# Tuning a nanobody against a DsrE/DsrF family protein

The target is an intracellular sulfur oxidation protein of the DsrE/DsrF family, from Burkholderiales.

Target sequence: MSDQAVLKVVLHAPTADALQRARSNAGNLLREEPGAHVKIVLNAQAAIAALDEPQEALDAITWLCPNTLNRANRQNRAPLQVLAHGAILELARLQQDGWAYIRT

The binder is a nanobody of 118 residues.

Starting sequence: EVQLVESGGGLVQPGGSLTLSCAASGFTSRGYFMAWYRQAPGKKRELVAGITTDGTTAYMDSVKGRFTISRDNAKNSVYLQMNSLRAEDTAVYYCAATSISDLKTEYWGQGTLVTVSS

This is the structural model for those sequences.
Amino acid sequence: MSDQAVLKVVLHAPTADALQRARSNAGNLLREEPGAHVKIVLNAQAAIAALDEPQEALDAITWLCPNTLNRANRQNRAPLQVLAHGAILELARLQQDGWAYIRT
Amino acid sequence: EVQLVESGGGLVQPGGSLTLSCAASGFTSRGYFMAWYRQAPGKKRELVAGITTDGTTAYMDSVKGRFTISRDNAKNSVYLQMNSLRAEDTAVYYCAATSISDLKTEYWGQGTLVTVSS
């Protein structure tokens, strides 16, 4: 029996254009690898764009940097998630936990 | 044949509680974002609570602390526990499933009415 590690991917988007690519790539990844775990992490302008442009199914796996929300004086919108710490720390921790990092 | 069937709605006094259930059939709900939406008369449909494939939950602000979404993958079901109900919670509640992998596959139930009134 083949021993195959479960694919874990974090897609990082700091801009509104990168958010659109992250959403497209998340869908493509899950279609081709249905067992993969995918997270989208947003900071800077991408976080604001996600608040303004809902994609509710992907919003549920999308995590906003709290520092961005605070600086912009914006509240989160369900089902978007908010990281416990700033995006850089969380991305580093995910990579330590075996997540492949892809900046879109 | 795919179905989502809601149950548990009804008339309840303010401060009361209800548990809504959503039974899925014809597909395996494990790979879906499962959510409860509601639509009150004259208002747009709004997301109330959602639960991701890994069990992470999200709630609209006005229901946080009062409502709890949960899923039971073995029973192919999703639940909404509603406590401390208010008149503003009166609405038709819909269960919905959205495929995370293709984002085009959505299933909707027919809805269950919750009325909160004295």

Numbering runs sequentially along each chain and follows no antibody scheme. The site on the target includes a helix carrying Arg23, Gly27, Leu30 and Arg31, followed by a loop from Pro34 to Ala36 that leads into a strand at His37. Loop residues from Gln55 to Ile61, along with Ala78 and Pro79, form the rest.

The starting binder lays Phe33 of CDR1 and Thr52 of CDR2 against target Ala60, while its framework Tyr37 hydrogen bonds to target Glu56. CDR3 reaches the target's Leu30, Arg31, Ala57 and Leu58.

Each mutant is built from the best design so far, called the parent, and compared with it. All structures and binding effects here are computed estimates that await experimental confirmation.

## Ala58Trp

Ala58Trp is predicted to destabilize the complex severely. In the parent, this small CDR2 side chain rests against target Pro79. With tryptophan there, the binder has no reliably modelled placement. The large indole ring may simply not fit, and alanine stays.

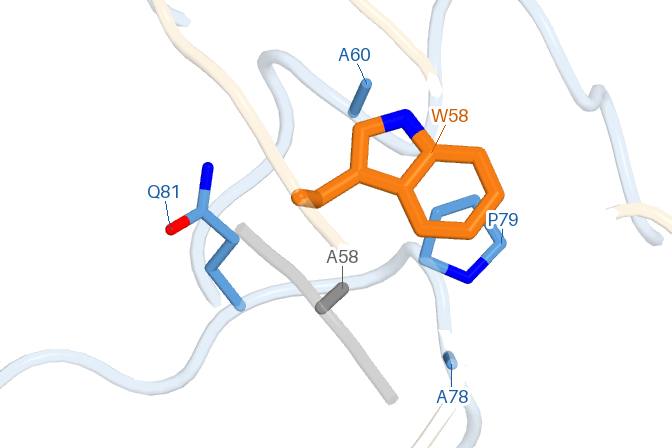
Ala58Trp near target Ala60, Ala78, Pro79 and Gln81, with the old side chain in gray, the new one in orange and target residues in blue. Only one of the repeated predictions is pictured each time, with dashes for its possible hydrogen bonds; the text follows the consensus of the predictions, so the two can differ.

## Thr52His

As a result of Thr52His, predicted affinity increases. The CDR2 threonine lies against target Ala60, whereas histidine hydrogen bonds to the backbone of target Ala57 and leans on target Ile61. Elsewhere, the backbone of binder Ser101 gains a hydrogen bond to target Arg31.

Histidine's longer reach probably lets it offer a polar nitrogen to the target's backbone and a flat ring face to a hydrophobic neighbor. This mutant becomes the parent.

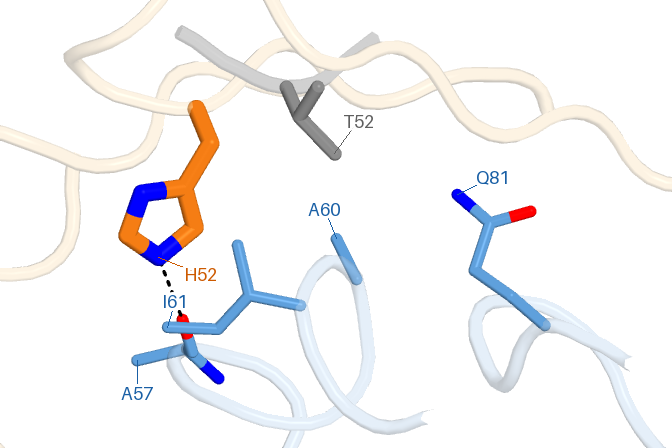
Thr52His with target Ala57, Ala60, Ile61 and Gln81.

## Arg30Ile/Asp54Asn/Ser101Ala

The Arg30Ile/Asp54Asn/Ser101Ala mutant is expected to bind far more loosely than the parent. Binder position 30, in CDR1, has no lasting contact either way. In CDR2, Asp54 hydrogen bonds to target His37, which asparagine only brushes. In CDR3, Ala101 still meets target Arg31 but lacks the parent's backbone hydrogen bond to it.

Binder Thr57 also loses its backbone hydrogen bond to target Gln81. The missing polar contacts could explain the drop, though this mutant cannot assign it to one mutation.

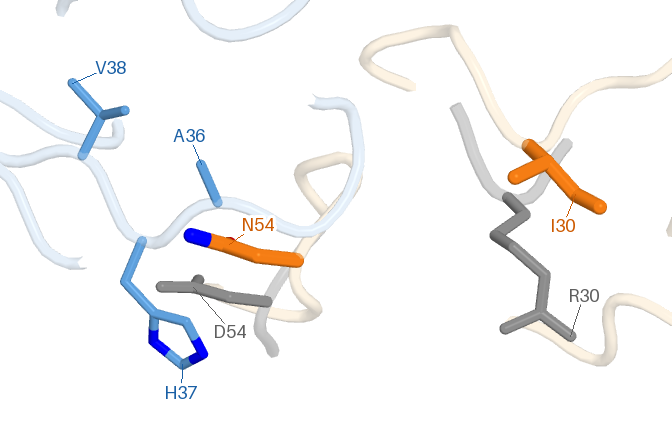
Asp54Asn and Arg30Ile, with target Ala36, His37 and Val38.

## Asp54His/Thr56Met/Ala58Val

With Asp54His/Thr56Met/Ala58Val, the binder's modelled hold on the target loosens sharply. In the parent's CDR2, Asp54 bonds to target His37, Thr56 meets target Ile61, and Ala58 sits against target Ala60 and Pro79. The mutant finds no convincing pose. Every replacement is larger, so crowding is plausible, but their effects cannot be separated.

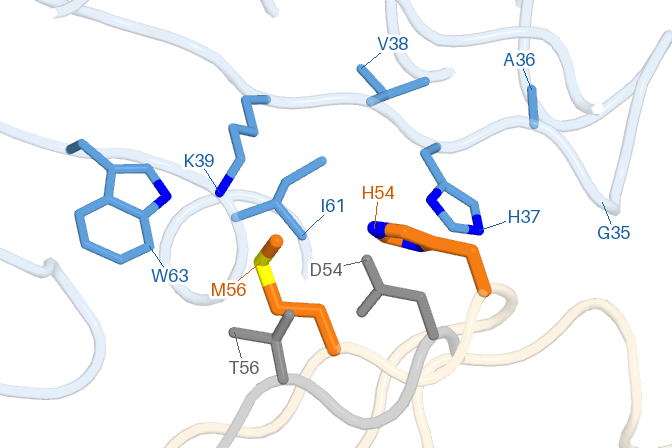
Asp54His and Thr56Met, with target Gly35 through Lys39, Ile61 and Trp63.

## Ile100Leu

Ile100Leu destabilizes the computed complex. This CDR3 isoleucine spans target Leu30 and Ala57, while leucine keeps only the Leu30 contact. The side chains are the same size but branch at different carbons, so shape seems to matter in this parent, which keeps its isoleucine.

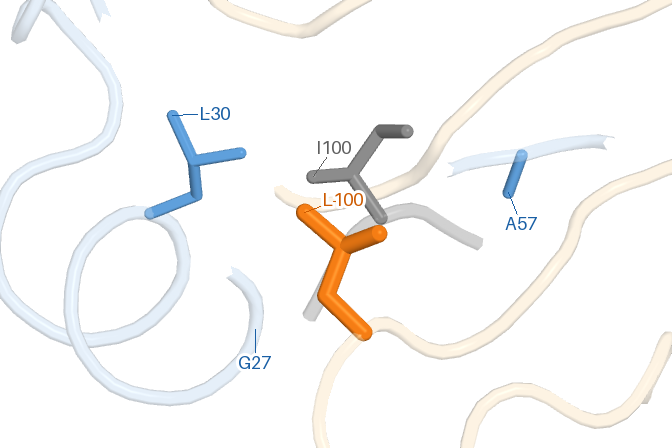
Ile100Leu with target Gly27, Leu30 and Ala57.

## Asp54Asn

With Asp54Asn alone, predicted affinity falls steeply. Aspartate's hydrogen bond to target His37 disappears, and asparagine instead lies against target Gly35 and bonds to the backbone of target Ala36. Binder Thr53 gains a bond to the backbone of target Pro34.

Farther away, binder Phe33, Thr57 and Ile100 lose contacts with target Glu56, Gln81 and Ala57, respectively. In this setting, the neutral amide's new bonds apparently do not repay those losses.

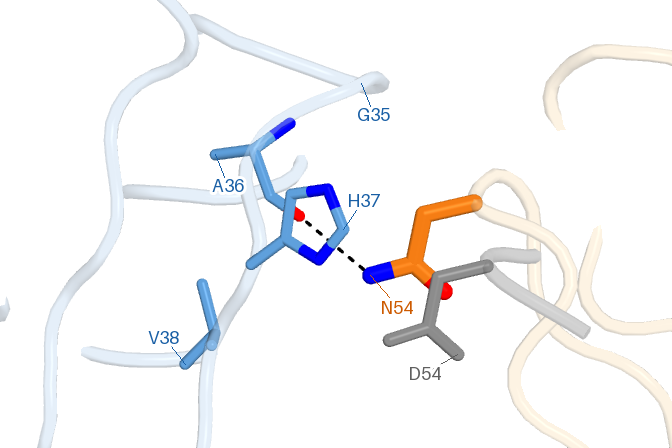
Asp54Asn with target Gly35, Ala36, His37 and Val38.

## Ile100Leu/Ser101Ala/Glu106Thr

The CDR3 mutant Ile100Leu/Ser101Ala/Glu106Thr is predicted to bind more tightly than the parent. This time Leu100 reaches both Leu30 and Ala57 on the target. Ala101 gives up the backbone bond to target Arg31 and only grazes it, while Thr106 skims target Glu56, where glutamate had no steady partner. The backbone of binder Leu103 gains a hydrogen bond to target Gln55.

Ile100Leu was unfavorable alone, so its companions appear to accommodate or outweigh it. Removing a negative charge near target Glu56 may also help. All three mutations pass into the new parent, alongside His52.

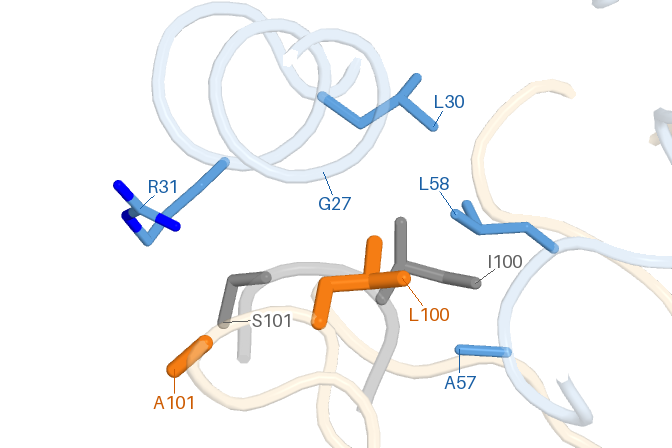
Ile100Leu and Ser101Ala, with target Gly27, Leu30, Arg31, Ala57 and Leu58.

## Leu103Gln

With Leu103Gln, the predicted hold on the target becomes much looser. The CDR3 leucine nestles against target Gly27 and Leu58, with its backbone bonded to target Gln55. Glutamine keeps only Leu58 of these and adds a bond to the backbone of target Arg23.

In CDR2, Asp54 loses its bond to target His37, and Thr56 leaves target Ile61. A new hydrogen bond seems a poor trade for leucine's hydrophobic fit.

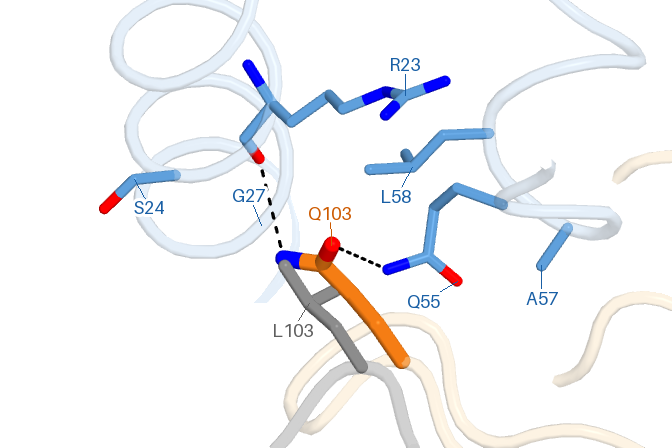
Leu103Gln with target residues including Arg23, Gly27, Gln55 and Leu58.

## Thr53Ile

Thr53Ile strongly destabilizes the modelled complex. Either side chain at this CDR2 position only grazes target Leu30 and Pro34, so local contacts do not explain the result. Elsewhere, hydrogen bonds vanish between binder Asp54 and target His37 and between binder Leu103 and target Gln55. The bulkier residue may alter how the binder sits.

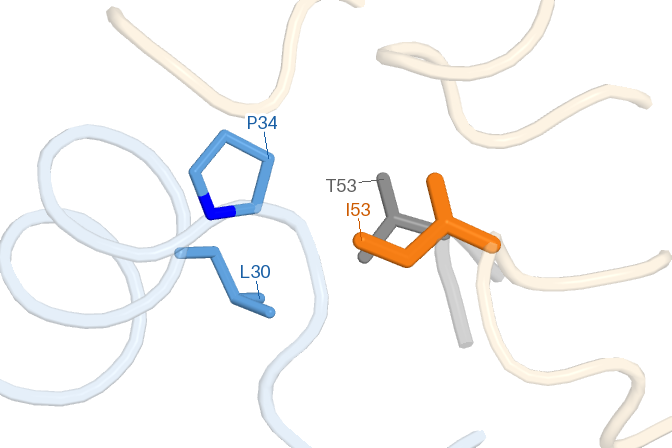
Thr53Ile with target Leu30 and Pro34.

## Leu103Asp

As a result of Leu103Asp, computed affinity drops greatly. Leucine's contacts with target Gly27, Gln55 and Leu58 all go, and aspartate forms nothing lasting in their place. A short, charged side chain is costly to take out of water and probably cannot cover this nonpolar patch.

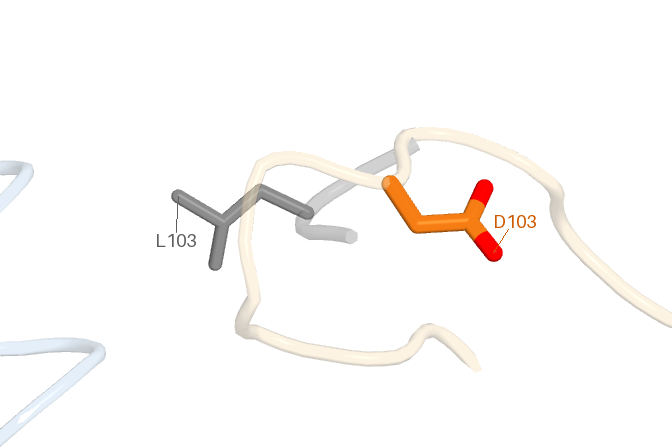
Leu103Asp, with the old binder laid onto the new pose and no target residue close enough to draw.

## Arg30Ser/Thr98Ile/Leu100Phe

Arg30Ser/Thr98Ile/Leu100Phe is expected to give a much looser binder than the parent. Ser30 loses arginine's faint contact with target Pro34, and Ile98 meets target Ala57 just as threonine does. Phe100 keeps target Leu30 and Ala57 and adds Leu58.

These contacts do not account for so large a drop. Extra bulk in CDR3 may strain the fit, but no single mutation can be blamed.

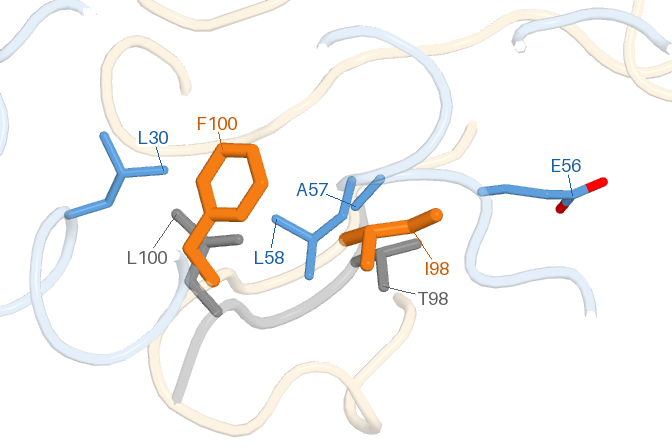
Leu100Phe and Thr98Ile, with target Leu30, Glu56, Ala57 and Leu58.

## Arg30Ile/Thr53Gly/Asp54Asn

With Arg30Ile/Thr53Gly/Asp54Asn, the predicted hold is about unchanged. Ile30 settles against target Pro34, which Gly53 only brushes. Asn54 leaves target His37 for the preceding loop, where it makes a backbone-to-backbone hydrogen bond with Pro34, lies against Gly35 and bonds to the backbone of Ala36.

Packing elsewhere is reshuffled, with binder His52, for example, exchanging target Ile61 for Leu30. Asp54Asn is tolerated far better here than alone, perhaps because glycine lets CDR2 bend, although Ile30 could contribute. With no clear gain, the parent stays.

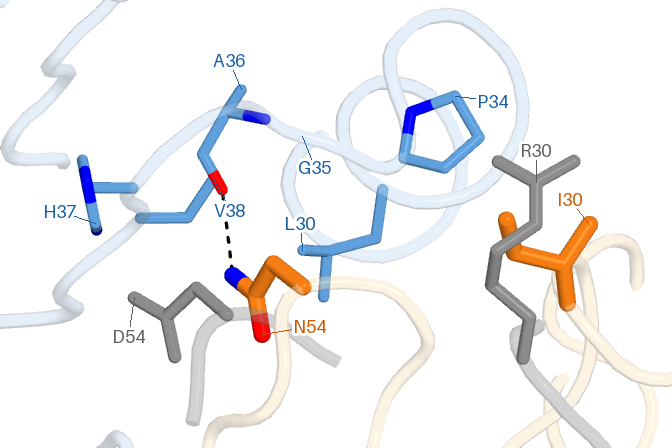
Asp54Asn and Arg30Ile, with target Leu30 and Pro34 through Val38.

## His52Thr

The reversion His52Thr is predicted to destabilize the complex greatly. Threonine touches target Ala60 and Ile61 but lacks histidine's bond to the backbone of target Ala57. Binder Asp54, Thr56 and Ala58 lose contacts too, suggesting that histidine helps seat CDR2 as a whole. His52 is retained.

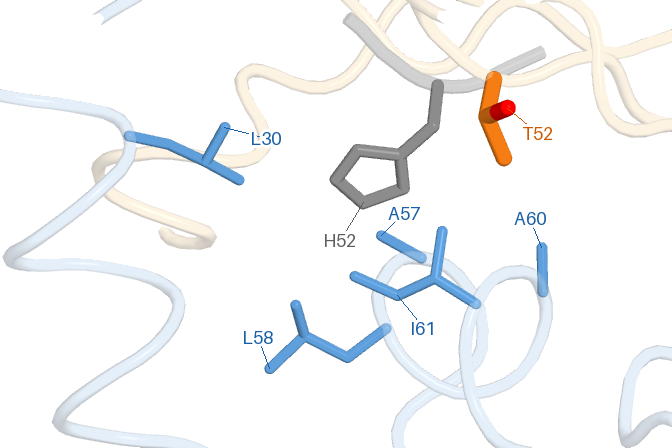
His52Thr with target Leu30, Ala57, Leu58, Ala60 and Ile61.

## Leu103Ile

Following Leu103Ile, predicted affinity decreases sharply. Isoleucine rests against target Gln55 and Leu58, but misses target Gly27 and lacks the backbone bond to Gln55. Binder Asp54 again loses its bond to target His37. Hydrophobicity alone seems insufficient here, and leucine's particular shape probably matters as well.

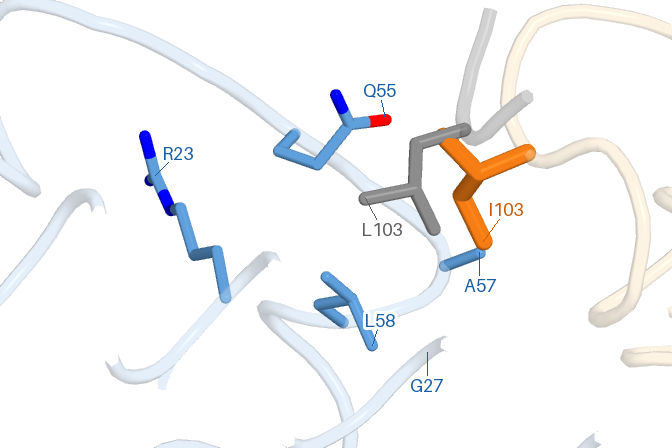
Leu103Ile with target Arg23, Gly27, Gln55, Ala57 and Leu58.

## Phe33Leu/Asp54Leu/Leu103Asn

The Phe33Leu/Asp54Leu/Leu103Asn mutant is computed to bind far more weakly than the parent. It removes the aromatic ring covering target Glu56, Ala57 and Ala60, the acidic partner of target His37, and the leucine against target Gly27 and Leu58. No trustworthy pose emerges. The result fits the other changes at binder position 103, though any of these mutations could contribute.

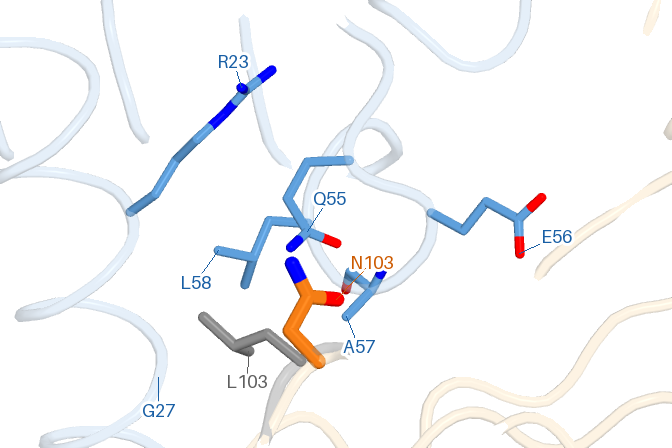
Leu103Asn, with the mutant laid onto the earlier design's pose, beside target Arg23, Gly27 and Gln55 through Leu58.

## Thr53Gly/Asp54Asn/Ser99Asp

With Thr53Gly/Asp54Asn/Ser99Asp, the modelled hold on the target tightens. Gly53 skims target Pro34, and Asn54 again trades target His37 for bonds to the backbone of Pro34 and Ala36. In CDR3, where serine only grazed target Ala57, Asp99 forms a salt bridge with target Arg31.

Binder Tyr32 also gains a hydrogen bond to that arginine, and binder Arg30 settles on target Pro34, although some packing at target Ala60, Ile61 and Pro79 is lost. The same CDR2 pair broke even alongside Arg30Ile, so the salt bridge is a plausible source of the gain, but no mutant isolates it. All three mutations carry forward.

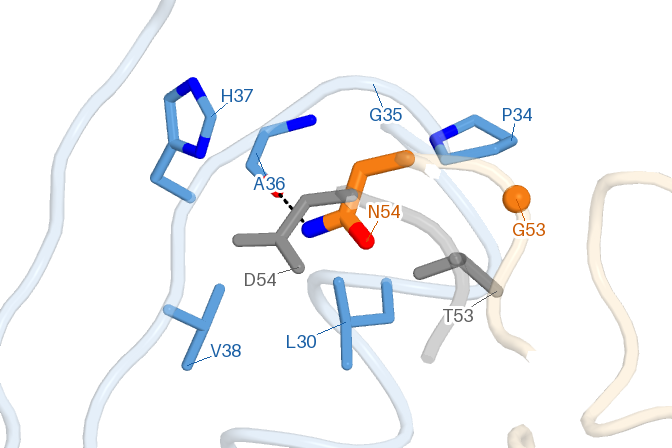
Asp54Asn and Thr53Gly, with target Leu30 and Pro34 through Val38.

## Gly31Leu/Thr56Arg/Leu100Tyr

Gly31Leu/Thr56Arg/Leu100Tyr severely destabilizes the predicted complex. In the parent, Gly31 of CDR1 lightly touches target Leu30, Arg31 and Pro34, Thr56 meets target Ile61, and Leu100 lies against target Gly27 and Leu30. The mutant cannot be placed with confidence. Each replacement adds bulk at the interface, so crowding is a reasonable guess, and the parent stands.

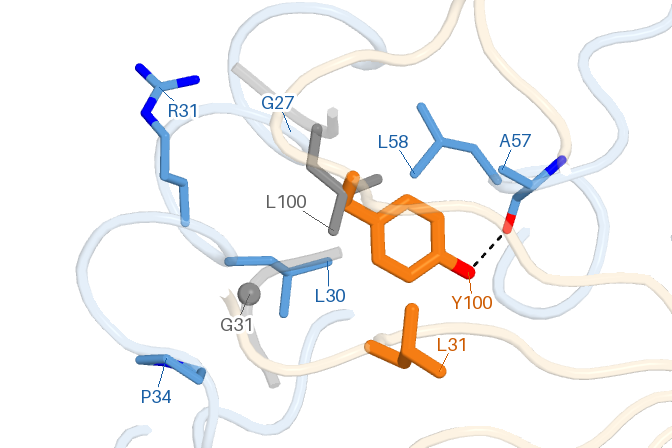
Leu100Tyr and Gly31Leu, with target Gly27, Leu30, Arg31, Pro34, Ala57 and Leu58.

## The resulting design

The best design overall is Thr52His/Thr53Gly/Asp54Asn/Ser99Asp/Ile100Leu/Ser101Ala/Glu106Thr. It is predicted to bind far better than the starting nanobody, and its interface is modelled with confidence.

Final sequence: EVQLVESGGGLVQPGGSLTLSCAASGFTSRGYFMAWYRQAPGKKRELVAGIHGNGTTAYMDSVKGRFTISRDNAKNSVYLQMNSLRAEDTAVYYCAATDLADLKTTYWGQGTLVTVSS

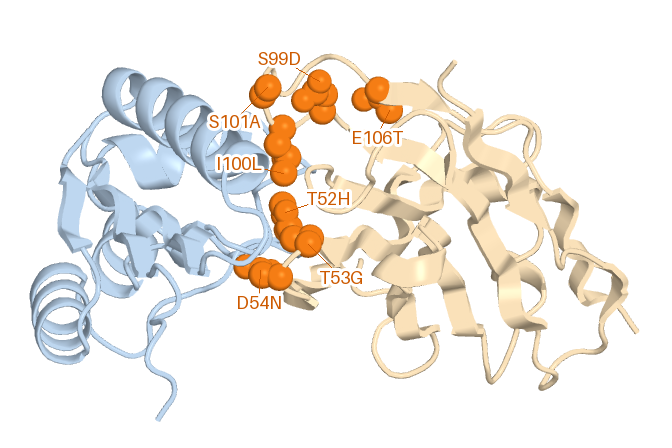
The whole final complex, with the target in pale blue, the binder in pale orange and side chains that differ from the start as orange spheres.

## What this target wants from a binder

The predictions most clearly favor histidine at binder position 52, bonding to the backbone of target Ala57, and leucine at 103, against target Leu58. Every replacement tried for either fares much worse. Binder Phe33 and Tyr37 engage target Glu56 in the final model, though neither is tested alone.

Other preferences come as combinations. Binder Asn54 suits the backbone of the target's Pro34 to Ala36 loop in mutants that also carry Gly53, while aspartate is favored beside Thr53. The best design pairs an acidic Asp99 with target Arg31, and places an aliphatic Leu100, accompanied by Ala101 and Thr106, against target Leu30.

The predictions argue against polar or beta-branched residues at binder position 103, isoleucine at 53 and tryptophan at 58. Aromatic rings at 100 and long side chains at 56 also look unfavorable, although that evidence comes only from combined mutations. Overall, they favor modestly sized side chains on the target's nonpolar patches, with polar groups placed to meet its exposed backbone, Arg31 and Glu56.